# Fitting a nanobody to a DUF6932 protein from Marinomonas

How does a binder cover a surface where aromatic rings and other greasy side chains lie among charged ones? Nonpolar groups benefit from burial, while charged groups pay for leaving water unless they find a partner. That is the problem posed by this site on a DUF6932 family protein from Marinomonas, and the binder is a 119-residue nanobody.

The target sequence, possibly one domain of the protein, is: MSQKETFEPLYNGGFHVKTLGQIKSELVDAFPLSQTRLILFNKFSLFLDHLINKLHVKPDTIWIDGSYTTVKENPADIDILVVFDKDSANAMSQNNQKDLKQLIANKGFSSLYSCDVYWVSKGDQEMMSYWRGWYGFDRKDNAKGIIKLTMEEPV

The starting nanobody is: QVQLAETGGGLVQPGGARTLSCAASESVDDFQITGWYRQAPGKPRELVAEIRIGGSERYGDSLKGRFTISRDNAANTVNLQMNNLAPEDTALYYCNAIIFIDLSTYLYWGQGTQVTVSS

Structure prediction before any mutation:
């Protein structure tokens, strides 16, 4: 069966708040020989535009993890956790709510954007702790940094 | 509303192998996470293995690479292959599933299946 390789994380344990510009600089521009990182970054940007600007989802936070945040030269996808706010979802139009539910159920974001997208409800502290355990440590229980996306510009 | 049913337990000789299956009433493709846990008498329940929808796997610390989790979409099961079993592996084995549906997270457990490794 498949043998899981472990690649060194790019970031020390804990949360690392990054803008899209910082993610491009550190995860794309820093890998000039990569055949996948720029393509994945562009698809991730389209995913964000679809989620935020077209469907008007207002996530509480978005975490980025997986091999994309390691020294792996050619990751195949980007692992994403969306912390979903139900109150913000109830404010969306009924058509956008229906489209979101359908995209989640049909794995449409993975199909369209090469993003492995996972969802957790805001306020579910047990599930948030669970996902921090998944993303914050590698298979050998070593601490591994998690990127927290921010749309704010750096100072 | 999701029902999970474990099969494949029973008595096993030391050094033996066994596959546990978790059959689901919903498509296993709909689960964000599916996993196996175990509980021996007098001990807390512990993680054995988990698999995420994207295929990433996580294993409990004490298993030393002897166990493998997999999804079988054709059979609609999540399976745990256990090799080189020892008396310390004697436990009640549970599967669970986490699903995100209707914009909410739900957690379901099976009833469990007993694995007993004779000494």
């Amino acid at each position: 069966m498949s043998q899981k390789e472990t690649f060194e994380p790019l970031y020390n344990g804990g949360f690392h708040v990054k803008t899209l510009g910082q993610i491009k600089s550190e995860l794309v521009d820093a890998f000039p020989l990569s055949q996948t990182r720029l393509i994945l970054f562009n698809k991730f940007s389209l995913f964000l535009d679809h989620l935020i600007n077209k469907l008007h989802v207002k996530p509480d936070t978005i975490w980025i993890d997986g091999s994309y945040t390691t020294v792996k030269e050619n990751p195949a996808d980007i692992d994403i956790l969306v912390v979903f706010d139900k109150d913000s979802a109830n404010a969306m139009s009924q058509n956008n709510q229906k489209d979101l539910k359908q995209l989640i159920a049909n794995k449409g974001f993975s199909s369209l954007y090469s993003c492995d997208v996972y969802w957790v409800s805001k306020g579910d502290q047990e599930m948030m702790s669970y996902w921090r355990g998944w993303y914050g440590f590698d298979r050998k229980d070593n601490a591994k940094g998690i990127i927290k996306l921010t749309m704010e510009e750096p100072v | 509303q999701v029902q999970l049913a474990e099969t494949g337990g029973g008595l096993v000789q030391p050094g033996g192998a066994r596959t546990l299956s978790c059959a689901a009433s919903e498509s296993v493709d709909d689960f964000q996470i599916t996993g196996w846990y175990r509980q021996a008498p007098g001990k807390p329940r512990e993680l054995v293995a988990e698999i995420r929808i994207g295929g990433s796997e996580r294993y409990g610390d004490s298993l030393k690479g002897r166990f493998t989790i997999s999804r079988d979409n054709a059979a609609n099961t999540v399976n745990l292959q256990m090799n080189n079993l020892a008396p310390e592996d004697t436990a009640l084995y549970y599967c669970n599933a986490i699903i995100f549906i209707d914009l909410s997270t739900y957690l379901y457990w099976g009833q469990g299946t007993q694995v007993t490794v004779s000494s």

Every structure and binding outcome here comes from a predictive model, and none from an assay. Numbering runs sequentially along each chain, without an antibody scheme. Each design is compared with the reference, the best design up to that point, and mutations are always in the binder.

## Sampling the three binding loops

The binder's D30, in CDR1, only grazes target A105. What happens when D30G removes its side chain? Predicted binding is about the same, and the mutation is not kept. Glycine makes no lasting contact, which suggests that the aspartate contributes little.

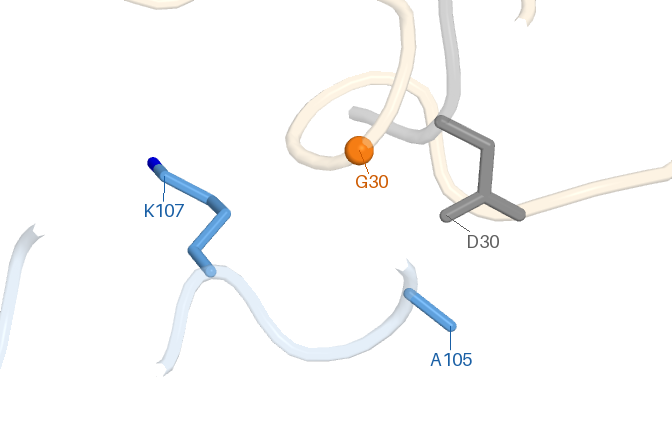
D30G near target A105 and K107, with the old side chain in gray, the new one in orange and target residues in blue. Throughout, dashed lines are the polar contacts of just the one model drawn; a bond that most other predictions lack is treated as absent in the text.

In CDR2, E50 rests against target W134. Does E50F, offering a ring to a ring, suit that spot? Predicted binding is weaker. The model cannot place this binder with confidence, so there are no contacts to explain the loss, though a rigid ring may fit poorly where glutamate can bend.

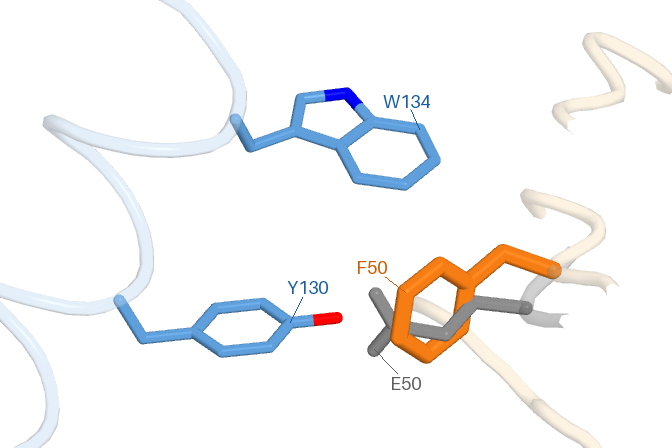
E50F with target Y130 and W134.

The binder's R52 forms a salt bridge with target D79 and lies against Y118 and W134. How does R52F fare among those aromatic neighbors? It is predicted to weaken binding. No reliable bound structure emerges, but phenylalanine cannot form a salt bridge, which is a plausible cost.

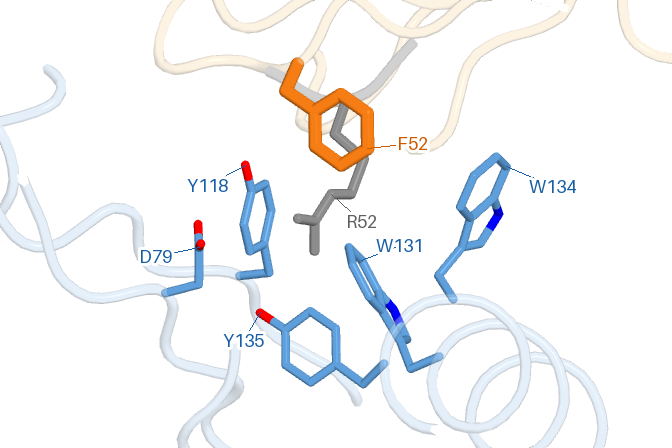
R52F with target D79, Y118, W131, W134 and Y135.

Over in CDR3, S104 hydrogen-bonds to target K86. What if S104Y puts the hydroxyl on the end of a ring? The modelled interaction gets weaker. The binder's placement is uncertain, so crowding by the stiff side chain is only a guess.

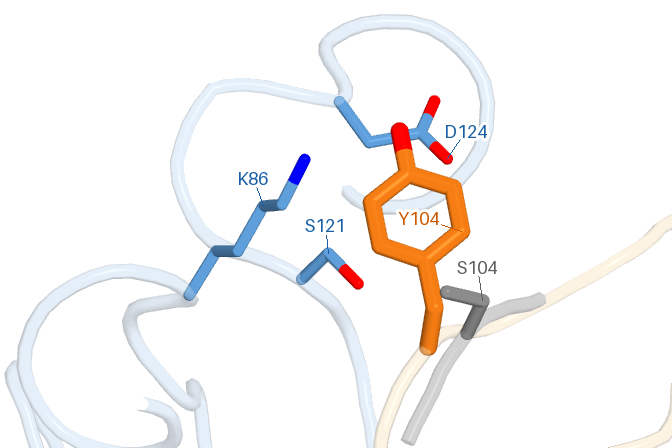
S104Y with target K86, S121 and D124.

Next door, T105 touches target M127. What comes of T105R, with its long, charged side chain? The result is a large predicted loss, with no trustworthy arrangement to inspect. Arginine may be too big or too polar for a place beside methionine.

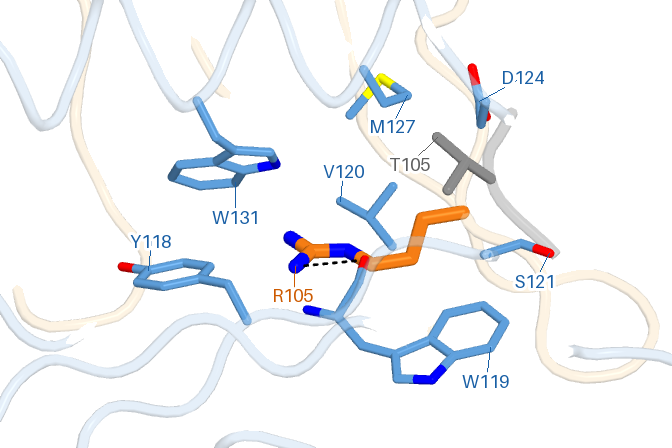
T105R amid target Y118, W119, V120, S121, D124, M127 and W131.

## CDR2 and the surface around target D79

The starting design is still the reference, with R52 pairing with target D79 and leaning on Y118 and W134. Can R52Y, whose ring carries a hydrogen-bond donor, do that job? Binding is predicted to be weaker, and the model settles on no dependable complex. A neutral hydroxyl is probably a poor substitute for a positive charge.

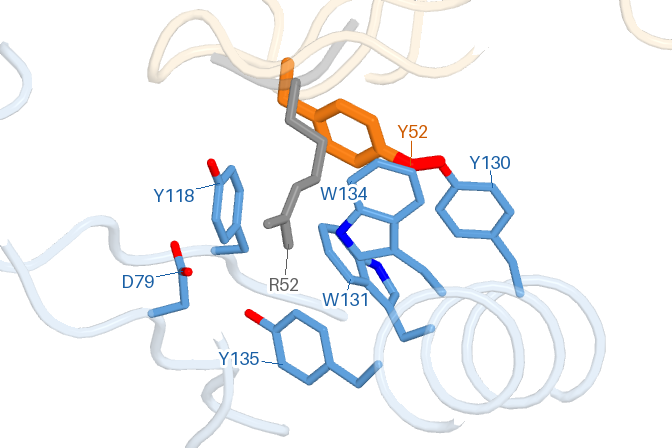
R52Y with target D79, Y118, Y130, W131, W134 and Y135.

The binder's I53 presses against target K107. What does shrinking it to a polar residue with I53S do? Predicted binding is much stronger, and this design becomes the reference. Serine only brushes target K107 and Y118, while binder R58 gains a hydrogen bond to the backbone of target G133. Removing a branched, greasy group beside a lysine may let the whole loop settle more comfortably.

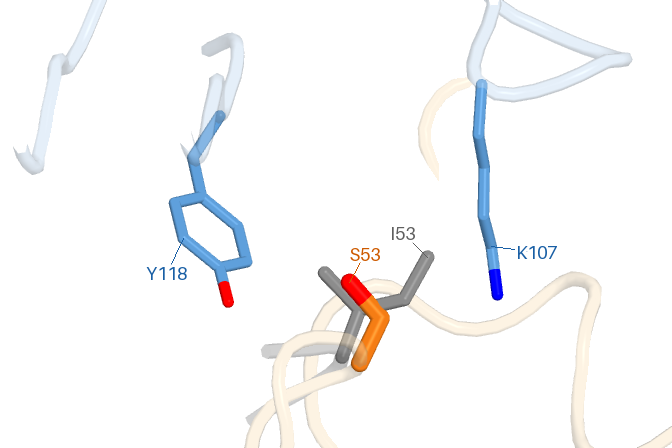
I53S with target K107 and Y118.

In this reference, R52 bridges to target D79 and contacts Y118, W131 and W134. Does the form of its charge matter, as in R52K? The modelled interaction gets stronger, so the lysine is carried forward. It keeps the same partners, while binder Q32 gains contact with target W131 and R58 loses its new hydrogen bond. Lysine's smaller tip may fit better among the rings while still satisfying D79.

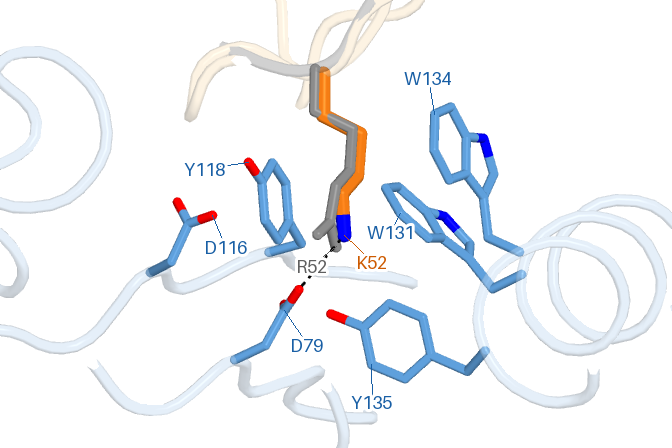
R52K with target D79, D116, Y118, W131, W134 and Y135.

Further along the loop, S56 makes glancing contact with target W134. How does the longer amide of S56N compare? Predicted binding hardly moves, and serine stays. Asparagine does hydrogen-bond to target D79, but that bond may merely replace one to water.

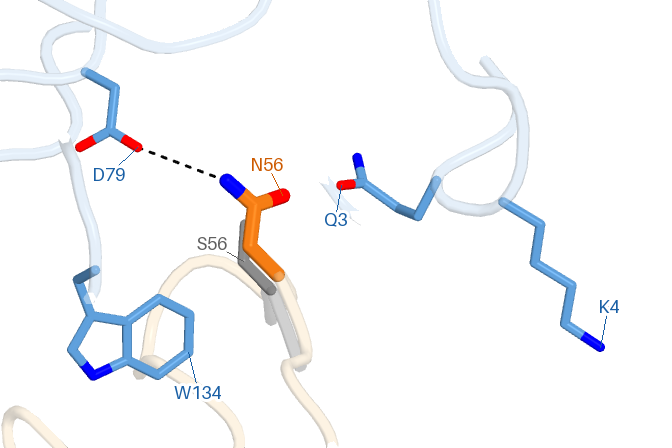
S56N with target Q3, K4, D79 and W134.

Binder G55 skims target K4, E57 skims W134, and R58 lies firmly against W134. What follows from G55E+E57W+R58M? Together they are predicted to weaken binding sharply. E55 forms a salt bridge with target K4 but sits near the negative D77 and D79. W57 meets target R139, while M58 leaves W134 and scarcely reaches Q3. Binder G54 also loses a backbone hydrogen bond to target Y118. Charge repulsion and a disturbed loop could outweigh the new contacts, though no single mutation can be blamed.

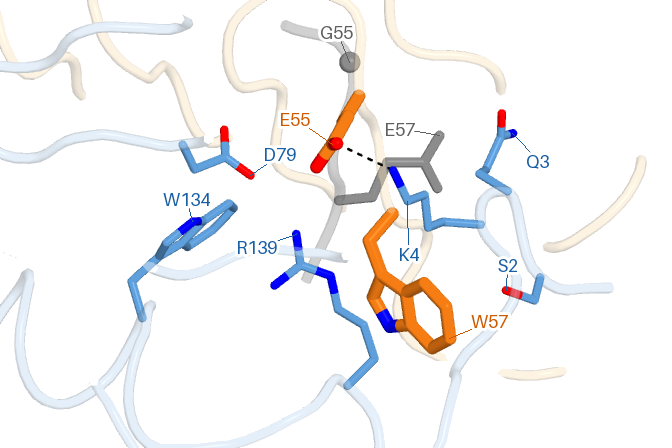
G55E+E57W with target S2, Q3, K4, D79, W134 and R139.

## The contacts with target K86, Y118 and K107

The binder's S104 still makes its hydrogen bond to target K86. How does S104Q, longer and flexible, do here? It brings a predicted gain and joins the reference. Yet glutamine only brushes target K86 and S121, and binder K52 and F100 lose contact with target W131 and F84, respectively. The contacts do not explain the gain, but the serine's hydrogen bond appears dispensable.

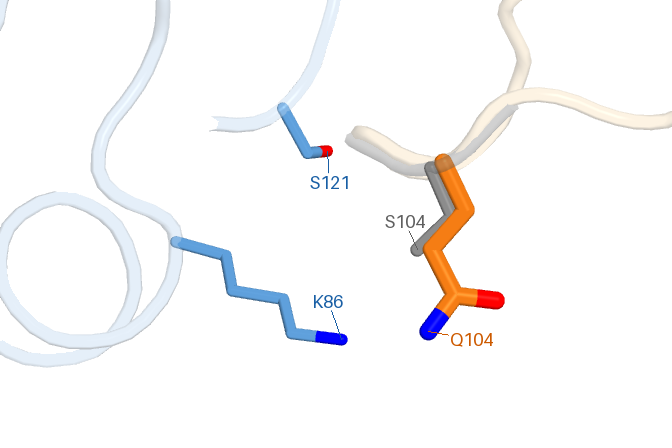
S104Q with target K86 and S121.

In CDR1, Q32 lies against target Y118 and W131 and hydrogen-bonds to the backbone of W119. Is Q32Y a match for this setting? The modelled interaction gets weaker. Tyrosine keeps Y118 and the W119 bond, and adds a bond to the backbone of target I104, but it loses W131. Despite new bonds in CDR2, binder F100 and T105 part from target V120 and M127. The ring may be nudging CDR3 out of position.

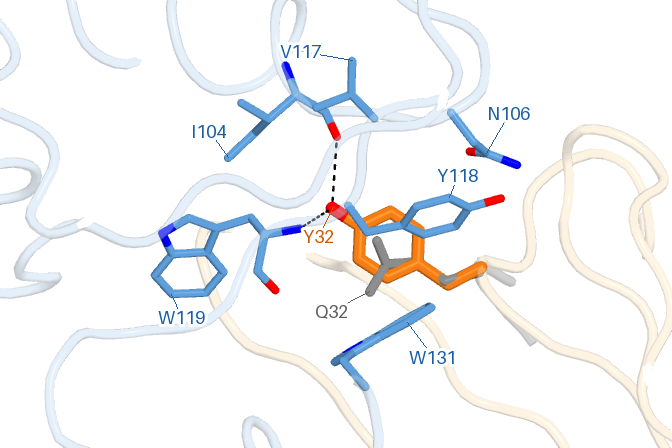
Q32Y with target I104, N106, V117, Y118, W119 and W131.

Binder D29 hydrogen-bonds through its backbone to target K107. What difference does D29Y make? Almost none is predicted, and aspartate remains. Tyrosine has only slight contact with K107, so this edge of the interface seems tolerant, as it does at position 30.

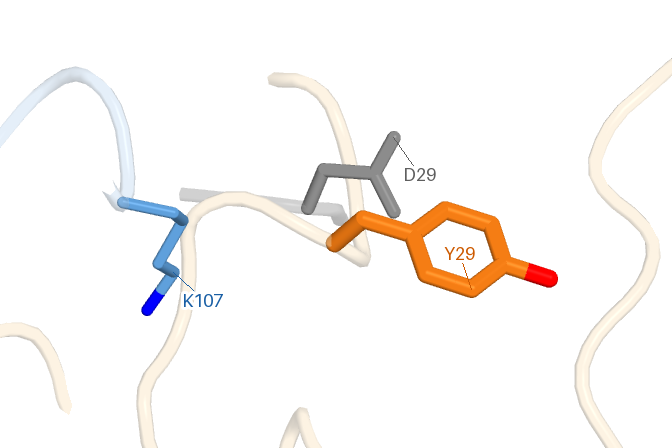
D29Y with target K107.

## The aromatic patch and the CDR3 tip

K52 now pairs with target D79 and rests on Y118 and W134. With the surrounding sequence changed, how does phenylalanine fare through K52F? Predicted binding is far weaker. The ring contacts target Y118, W131 and W134, but the salt bridge is gone, and binder Q32, I33 and F100 each lose some packing. As with the earlier aromatic replacements, covering the rings apparently cannot make up for the missing charge beside D79.

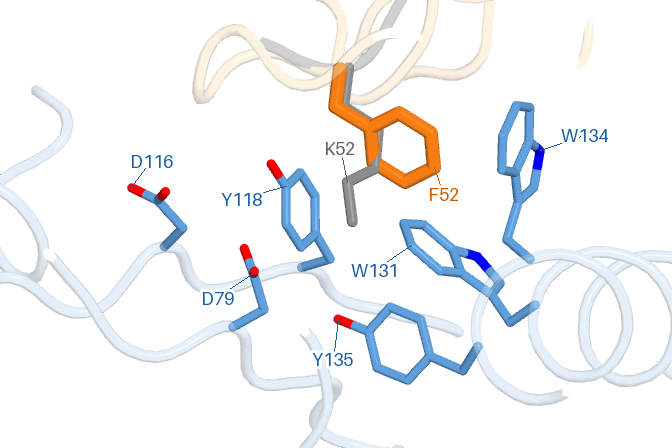
K52F with target D79, D116, Y118, W131, W134 and Y135.

The binder's I33 nestles against target Y130, W131 and W134. Lysine can interact with aromatic faces, so what does I33K do? The predicted loss is large. K33 retains only Y130, and binder K52 loses its salt bridge with target D79. Burying a charge here is probably costly, and it may also unsettle the lysine already nearby.

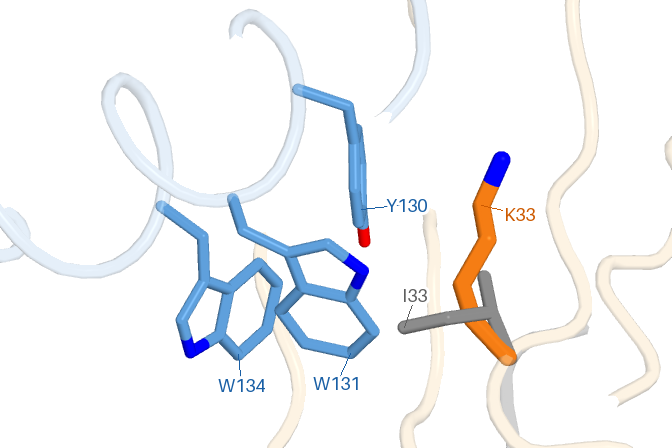
I33K with target Y130, W131 and W134.

Binder I51 has only a marginal contact with target W134. Does moving its branch point with I51L matter? Predicted binding is essentially unchanged, so isoleucine stays. Leucine has no persistent target contact, consistent with a position that does little at the interface.

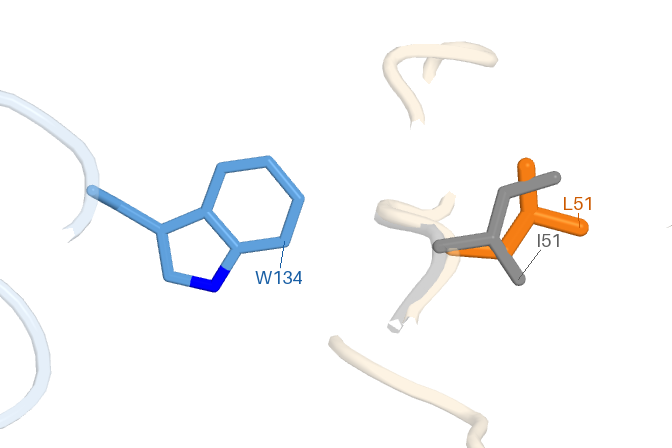
I51L with target W134.

I33 contacts target Y130, W131 and W134, while binder I101 has no regular partner. L103 sits against target F84, L100 and K101, with its backbone hydrogen-bonded to S121. What is the effect of I33V+I101R+L103F? The combination is predicted to strengthen binding, and all three mutations enter the reference. V33 keeps Y130 and W131 but lets go of W134, and R101 stays clear of the target. F103 preserves leucine's contacts and adds target A89, while binder K52 regains W131. Fuller packing at 103 is a plausible reason, but the mutations are not tested separately.

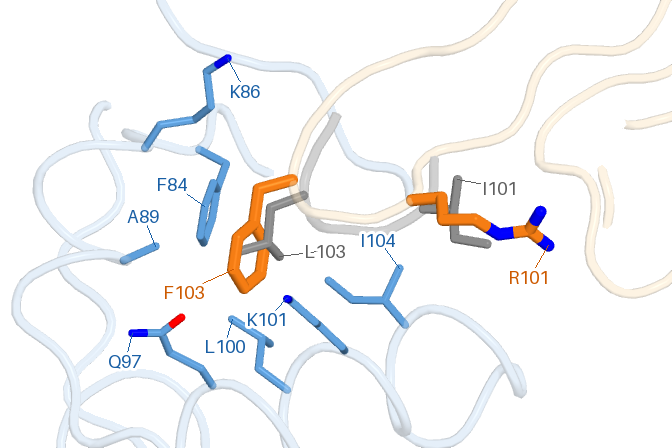
L103F+I101R with target F84, K86, A89, Q97, L100, K101 and I104.

V33 now touches target Y130 and W131, K52 holds D79 and the neighboring rings, and F100 contacts target F84, I104, W119 and V120. How does V33Y+K52L+F100I turn out? The modelled interaction gets much weaker. Y33 keeps only Y130, L52 touches the rings without a salt bridge, and I100 loses F84 and V120. New backbone hydrogen bonds from binder R58 to the target evidently do not compensate. The loss fits the other uncharged replacements at 52, although any of the three mutations could contribute.

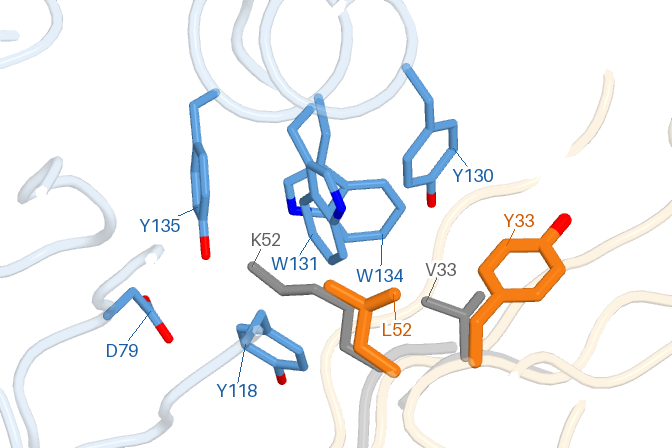
K52L+V33Y with target D79, Y118, Y130, W131, W134 and Y135.

## What this target wants

The best design overall carries I33V+R52K+I53S+I101R+L103F+S104Q. Its predicted binding is far stronger than that of the start, and its interface is modelled with confidence.

Its sequence is: QVQLAETGGGLVQPGGARTLSCAASESVDDFQVTGWYRQAPGKPRELVAEIKSGGSERYGDSLKGRFTISRDNAANTVNLQMNNLAPEDTALYYCNAIIFRDFQTYLYWGQGTQVTVSS

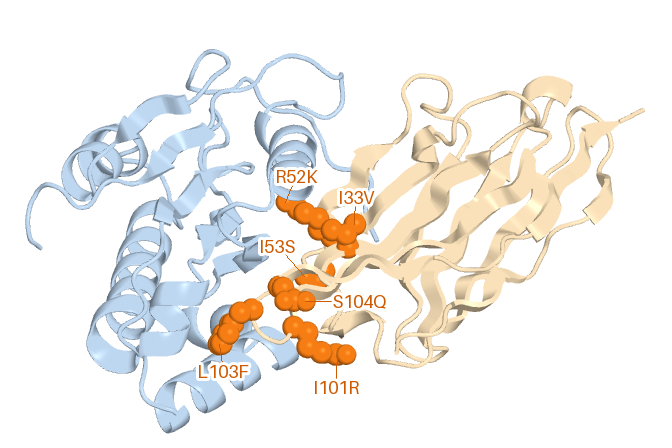
The whole final complex, with the target in pale blue, the binder in pale orange and side chains that differ from the start as orange spheres.

The predictions favor a positive charge at binder position 52, preferably lysine, which pairs with target D79 while lying among Y118, W131 and W134. Beside it they favor a small, polar serine at 53, which in the final model hydrogen-bonds to target Y118. The target's aromatic patch is best served by a compact nonpolar residue at 33, glutamine at 32 and glutamate at 50, with R58 against target W134.

In CDR3, the favored design sets phenylalanines at 100 and 103 against the nonpolar surface around target F84, L100, I104 and W119, although neither position is varied alone. I98 and T105 cover target M127, and flexible glutamine is preferred at 104. Positions 29, 30, 51 and 56 are indifferent to the replacements tried.

The predictions argue against removing the charge at 52, introducing a long positive side chain at 33 or 105, and placing the tested rings at 32, 50 or 104. An aromatic target surface does not always call for an aromatic partner, and an added hydrogen bond or salt bridge is worth judging by what the rest of the modelled interface gives up for it.